# Minibinder variants against Immunity protein 50

The target was Immunity protein 50 of polymorphic toxin system.

Target sequence: MNEVAIGHQGALNFRVEGTLRSPDGTIDNLTVTAELQGLRASKNVYDFDGWSGLLSFFEELALNWRGWDGNKNFDSLEGDFRLSAKHDGHVRLSLELGELDRPTPWAAKGELTLDPGEELTEAVEALRELLAAPKP

Starting binder: NRGRRLSSDQRAEIREELIKEAAGVLRARGDLSEDEIKARVLEKQRQLHVLQEQYSDPDEVRRRFRALLQ

Folding the sequences together gives this model.
């Protein structure tokens, strides 16, 4: 397994690129793809510590499935991928993905809805497996 | 300050170079466990990130980062 799709019709996708890793072999690059109605954006994103921040973000959403006040947030190290989650009976996941350091910069923003039960639990389990997978 | 930092590709190239160098320096000490090396490499990655946010000259980034290894 080298990718995880989250949300209806795979609106948010994480894929492992096996050529860029930290010196200890842990994953530090993911190809992040947002595919929403009328929008498709994809970028290789760097984060360190094996993307433990992303995993912890989704684990916290799953653990707190009953609800929370305000936003729970994830930001990649370089600020090119961001997630924010609210709970209003469903999990409302806002995403931002962008390439800000080019002559023609771009940014994509969108929102997807996740069910707080089994959908989140399955996403966490898949992401944990993805981030723990050995280099193919 | 986003429009003044190196491109994503340039930052990745410099990061691979300098973090490999930092890991080598830490391993050469011989007194650190792998977990201690990992934690210190993570610290160096954060320091490099700050430099790459502040400077657009790759040689300036290299010079300043290498000074932190001493």
């Amino acid at each position: 397994m080298n990718e995880v799709a989250i949300g209806h019709q795979g609106a948010l996708n994480f894929r492992v690129e096996g050529t860029l890793r930290s010196p200890d072999g842990t994953i530090d690059n993911l190809t992040v793809t947002a595919e929403l109605q009328g929008l498709r954006a994809s970028k290789n994103v760097y984060d360190f510590d094996g993307w433990s921040g992303l995993l912890s973000f989704f684990e916290e959403l799953a653990l707190n499935w009953r609800g929370w006040d305000g936003n729970k947030n994830f930001d990649s190290l370089e600020g090119d991928f961001r997630l924010s989650a609210k709970h209003d009976g469903h999990v409302r996941l806002s995403l931002e993905l962008g390439e800000l350091d080019r002559p023609t910069p771009w940014a994509a923003k969108g929102e997807l809805t996740l069910d707080p039960g089994e959908e989140l639990t399955e996403a966490v389990e898949a992401l944990r497996e993805l981030l723990a997978a050995p280099k193919p | 300050n986003r429009g003044r930092r190196l491109s994503s590709d340039q930052r990745a190239e410099i990061r691979e170079e300098l973090i490999k160098e930092a890991a080598g320096v830490l391993r050469a000490r011989g007194d650190l466990s792998e977990d201690e090396i990992k934690a210190r490499v993570l610290e160096k990655q954060r320091q490099l990130h700050v430099l790459q946010e502040q400077y657009s000259d790759p040689d300036e980034v290299r010079r300043r980062f290498r000074a932190l290894l001493q």

Every structure and binding outcome described here was predicted by computation, and none was measured.

## The two helices and the N-terminal loop

Trial 1 combined A12Q in the binder's first helix with Q45K in its second. Predicted affinity decreased relative to the starting design, which remained the baseline. A12 had no steady contact, whereas Q45 had hydrogen-bonded to target Y46 and rested against target F48. Lysine replaced that neutral amide with a positive charge, but the variant could not be placed reliably on the target, so its new contacts were unknown.

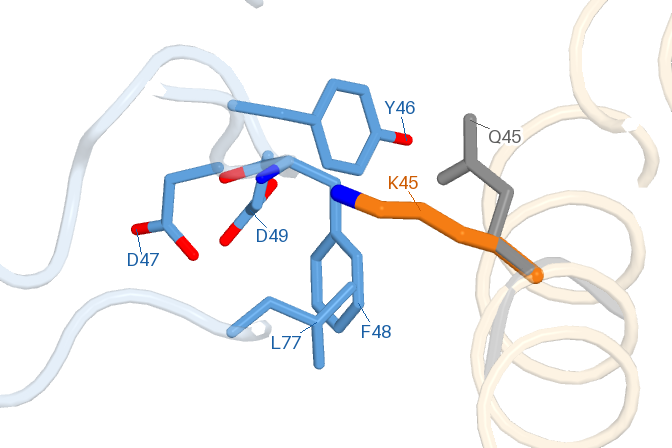
Q45K overlaid on the baseline pose near target Y46, F48 and D49, with the old side chain in gray, the new one in orange and target residues in blue. Only one of the repeated predictions is pictured each time, with dashes for its possible hydrogen bonds; some don't hold up in repeat predictions, and the text doesn't count them.

Trial 2 made S8K and R15L in the first helix, and predicted binding was essentially unchanged. S8 had hydrogen-bonded to target E99, while R15 had lain against target Y46 and formed a salt bridge with target E78. The variant took a different pose, with K8 grazing target E78 and D101 and L15 packing against target L77 and E78. The new packing may have offset the lost polar contacts. Neither mutation was kept.

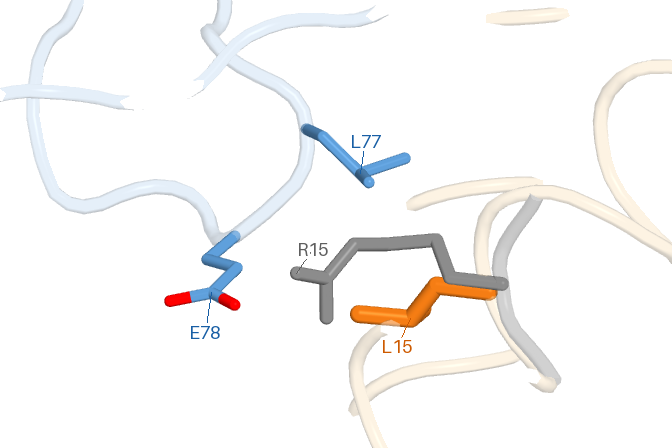
R15L in the variant's pose, with target L77 and E78.

Trial 3 paired L6M in the N-terminal loop with K38N in the second helix. The predicted effect was negative. L6 had only brushed target D101, and K38 had lightly touched target D24, T26 and D49. No dependable pose emerged, though removing a positive charge near two aspartates could have cost some attraction.

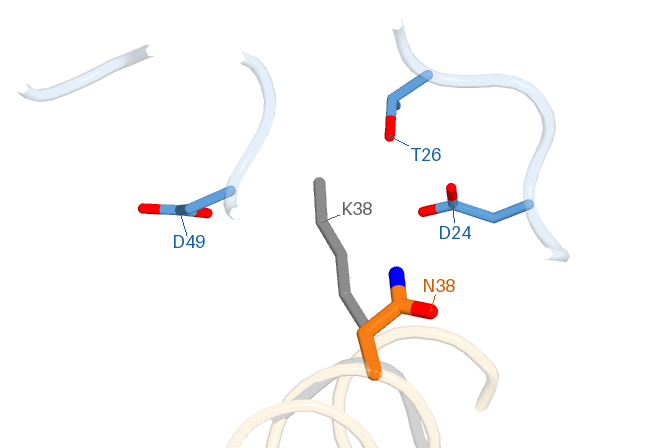
K38N beside target D24, T26 and D49.

In trial 4, the first-helix mutations S8T and A23M made the design less likely to bind, by the model. Both enlarged a small contact residue: S8 had bonded to target E99, and A23 had sat against target P23. Crowding at either site was plausible, but the variant's placement was too uncertain to show it.

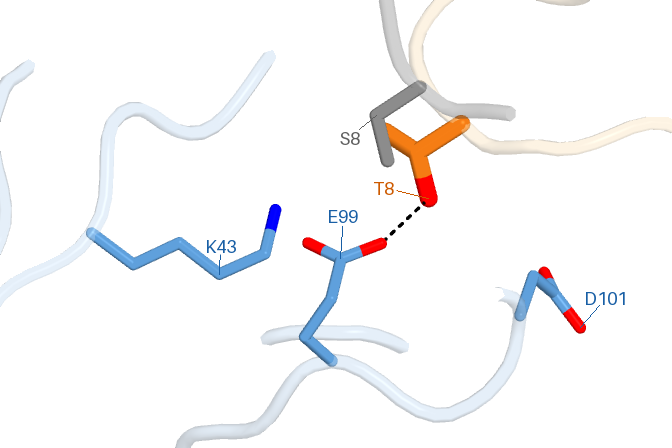
S8T with target K43, E99 and D101.

Trial 5 tested L6M with K38M and was predicted to diminish binding. Methionine preserved much of lysine's reach toward target D24, T26 and D49, but not its charge, and no reliable pose resulted. Charge loss would fit both this trial and trial 3, although both also carried L6M, which could equally have been responsible.

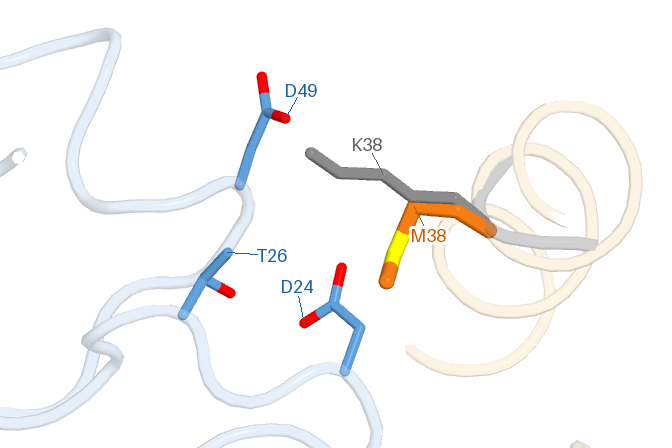
K38M near target D24, T26 and D49.

Trial 6 introduced R15E in the first helix and L42F in the second, and predicted affinity fell. L42 had packed against target F48 and D49; where the larger ring would lie was unresolved. R15E put a negative charge where arginine had paired with target E78, making repulsion a reasonable suspect, though the trial did not separate the two mutations.

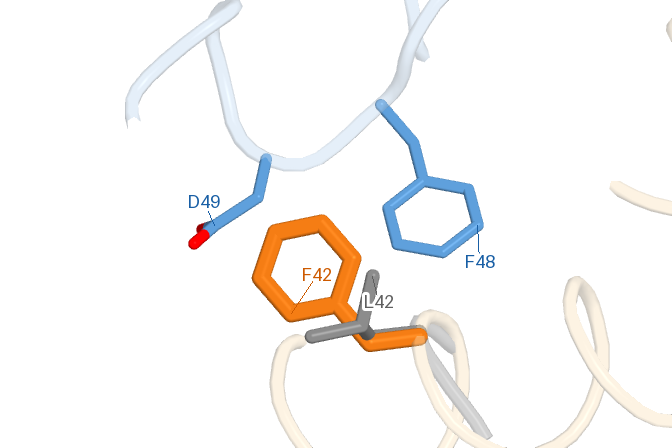
L42F alongside target F48 and D49.

Trial 7 took A12Q alone. The predicted effect was roughly neutral, and the mutation was not kept. Alanine had no steady contact to lose, and the glutamine variant gave no trustworthy pose. This suggested that the decline in trial 1 involved Q45K, either alone or in combination.

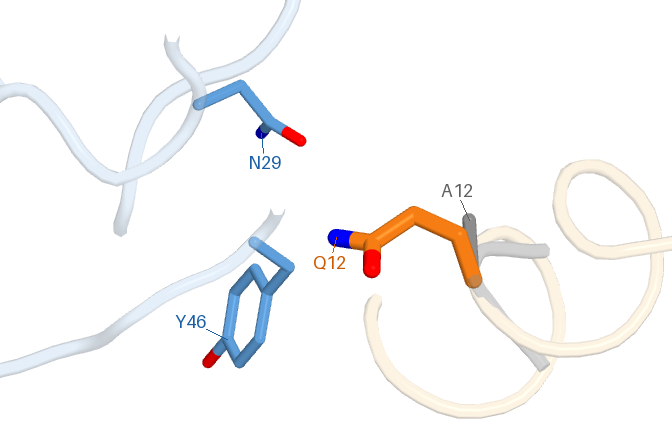
A12Q with target N29 and Y46.

Trial 8 joined A23Y in the first helix to H49A in the second, with a negative predicted effect. Tyrosine added a bulky ring where alanine had met target P23, while H49A removed the ring that had leaned on target L77 and E78. With no clear pose, crowding at one site could not be told apart from lost packing at the other.

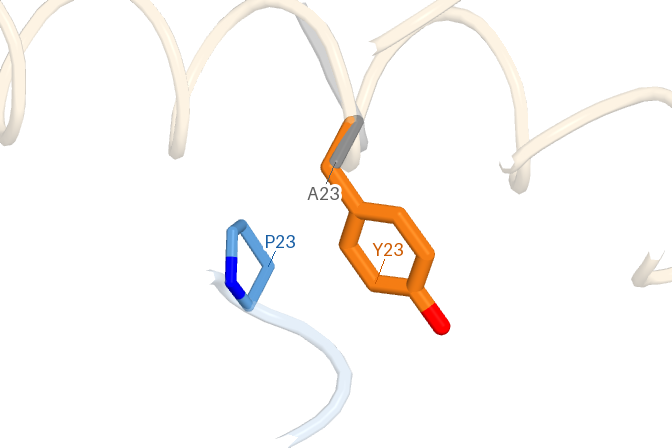
A23Y next to target P23.

Trial 9, with R2P in the loop and Q45G in the second helix, lowered predicted affinity. R2 had rested on target L100, and Q45 had engaged target Y46 and F48. The new contacts could not be assigned. Glycine has no side chain to fill the role of Q45 and tends to loosen helices, but the proline may also have contributed.

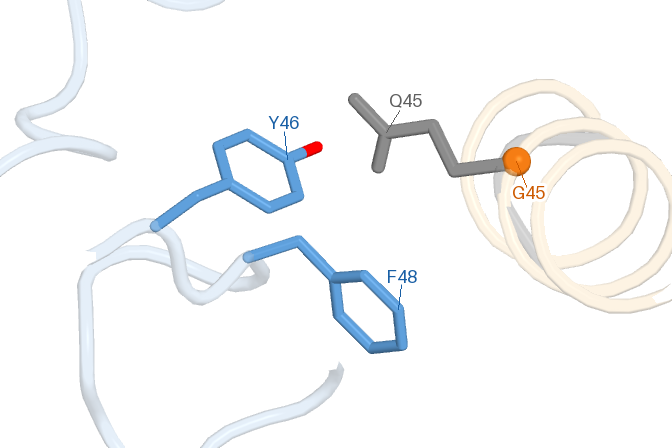
Q45G near target Y46 and F48.

Trial 10 made the single mutation R15A, which was predicted to diminish binding. The model found no convincing pose, and a methyl group could not be expected to replace arginine's packing on target Y46 or its salt bridge to target E78. Since leucine had been tolerated alongside S8K in another pose, side-chain bulk may have mattered here as well as charge. The starting design was still the baseline.

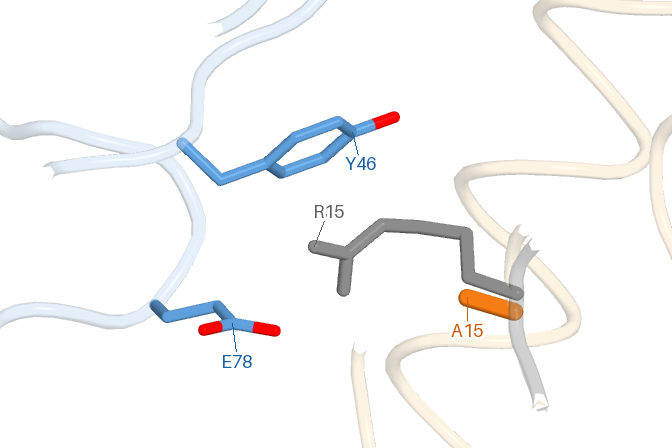
R15A with target Y46 and E78.

## The entrance to the first helix

Trial 11 placed S7P in the loop just before the first helix. Predicted affinity increased greatly, and this variant became the baseline. Like the serine before it, P7 only skimmed target D101, so its own contacts did not explain the gain.

The differences lay elsewhere. S8 gained a hydrogen bond to target K43, K38 settled against target D24, and Q45 switched its hydrogen bond from target Y46 to target D28. Proline restricts the backbone, so it may have steadied the entrance to the helix and adjusted how both helices met the target.

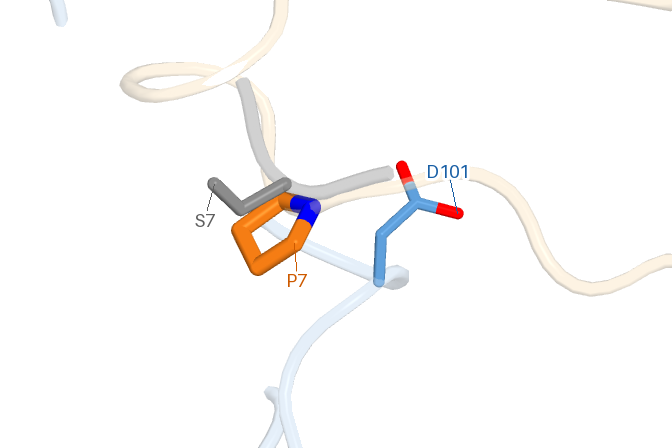
S7P beside target D101.

## The surface around target D28 and F48

Trial 12 combined K20A in the first helix with Q45K in the second. The pair was predicted to boost binding, and both were carried forward. Binder position 20 made only glancing contact with target P23 before and after. Q45 had hydrogen-bonded to target D28; K45 formed salt bridges with target D24 and D28 and a hydrogen bond to target S22, while still lying against target F48.

Lysine appeared to suit this site, offering a hydrocarbon stem to the ring and a charged tip to the acids, although a contribution from K20A could not be excluded. Q45K had been part of a losing pair in trial 1, so its value may have depended on the arrangement that came with P7.

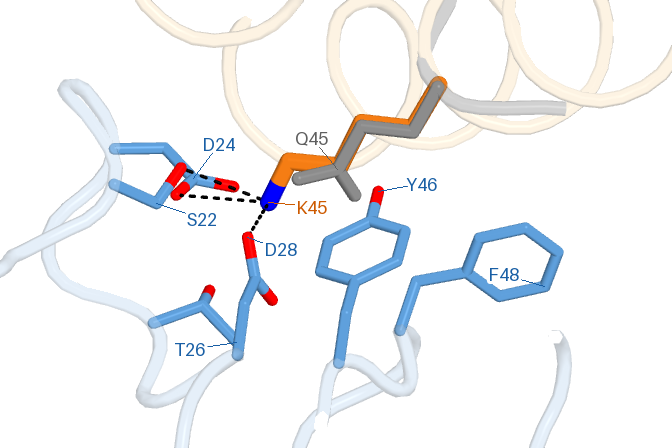
Q45K among target S22, D24, D28 and F48.

Trial 13 tested H49M in the second helix, and the predicted effect was strongly negative. H49 had packed against target L77, whereas the methionine variant had no well-defined pose. A flexible, nonpolar chain apparently could not stand in for histidine's flat, polar ring, a reading also consistent with H49A in trial 8. The baseline kept H49.

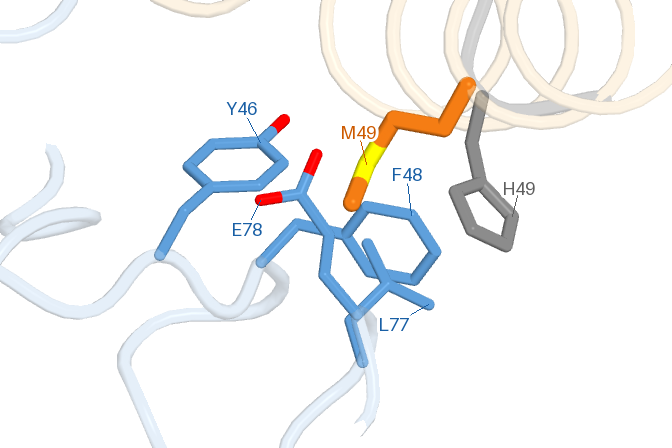
H49M with target F48, L77 and E78.

Trial 14 brought together A12Q and L42F. By the model, the design was more likely to bind, and it became the baseline. Q12 formed a hydrogen bond to target N29 where alanine had no steady partner. F42 retained leucine's contacts with target F48 and D49, perhaps giving the target's ring a broader surface to meet. The gain came despite binder E53 now lying near the like-charged target E78.

Neither mutation could be credited alone. A12Q had been neutral on the starting design, and the earlier loss with L42F may have reflected its partner, R15E.

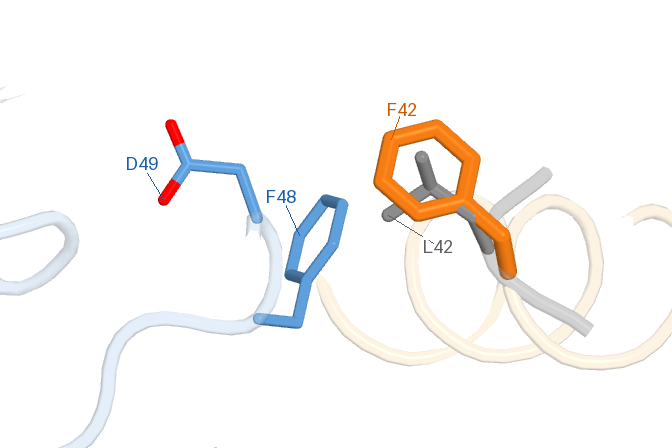
L42F against target F48 and D49.

## The target loops at R102 and D49

Trial 15 made D9E near the start of the first helix. Predicted affinity stayed about level, and D9 was retained. Both acids formed a salt bridge with target R102, suggesting that the flexible arginine could accommodate either length.

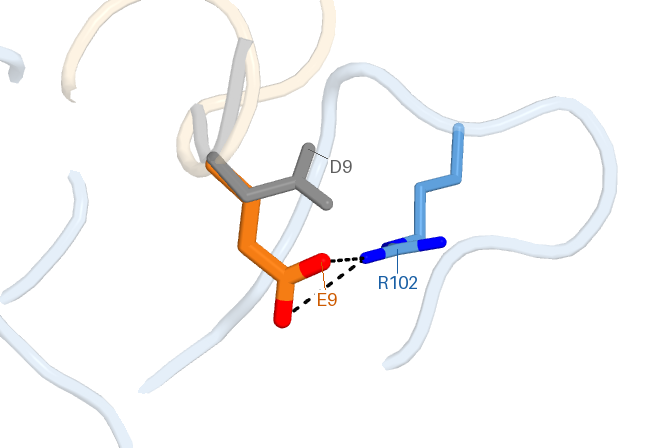
D9E with target R102.

Trial 16 introduced F42E in the second helix, and predicted affinity decreased sharply, leaving the baseline unchanged. F42 had covered target F48 and D49, while the glutamate variant could not be positioned with confidence. Leucine and phenylalanine had both packed here, so the likely cost was the loss of hydrophobic surface together with a negative charge beside target D49.

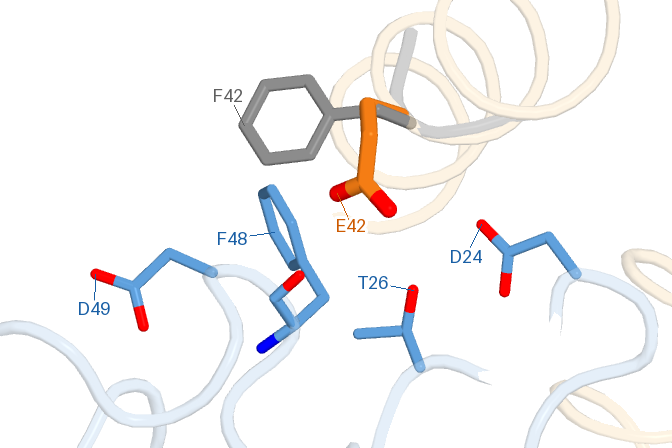
F42E near target D24, T26, F48 and D49.

## The whole interface

The best design came from trial 14. It carried S7P, A12Q, K20A, L42F and Q45K, and its predicted binding was far better than that of the start, with a confidently modelled interface.

Final binder: NRGRRLPSDQRQEIREELIAEAAGVLRARGDLSEDEIKARVFEKKRQLHVLQEQYSDPDEVRRRFRALLQ

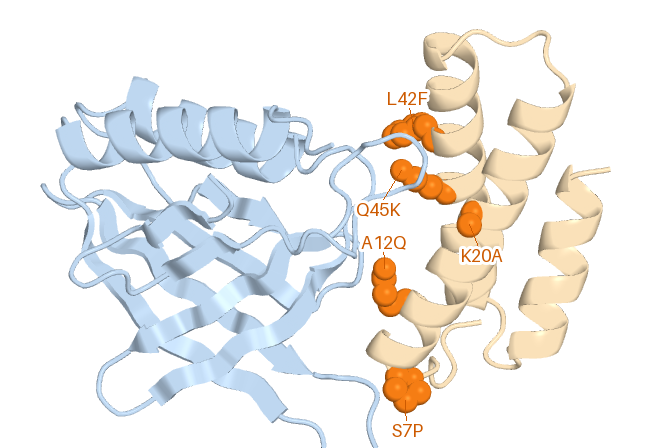
The final complex, with the target in pale blue, the binder in pale orange and side chains that differ from the start as orange spheres.

The predictions favored positive side chains facing the target's acidic loops. Binder R5 and R11 engaged target E78 and D101, R15 spanned target Y46 and E78, and K45 reached target D24 and D28. Around these, the favored design had proline at binder position 7, a small polar S8 for target K43 and E99, either acid at position 9 for target R102, and an amide at position 12 for target N29.

For packing, the predictions favored a hydrophobic residue at binder position 42 against target F48, and histidine at position 49 against target L77. Binder R46 also lay against target F48, while I19 and a small A23 met target P23.

The clearest changes to avoid, by the model, were an acid at binder position 42, methionine at 49 and alanine at 15. Enlarging A23 or removing the charge of K38 also looked unfavorable, though only in paired mutations. Q12, F42 and K45 featured in predicted gains only once P7 was present, so the predictions favored keeping them together with that proline.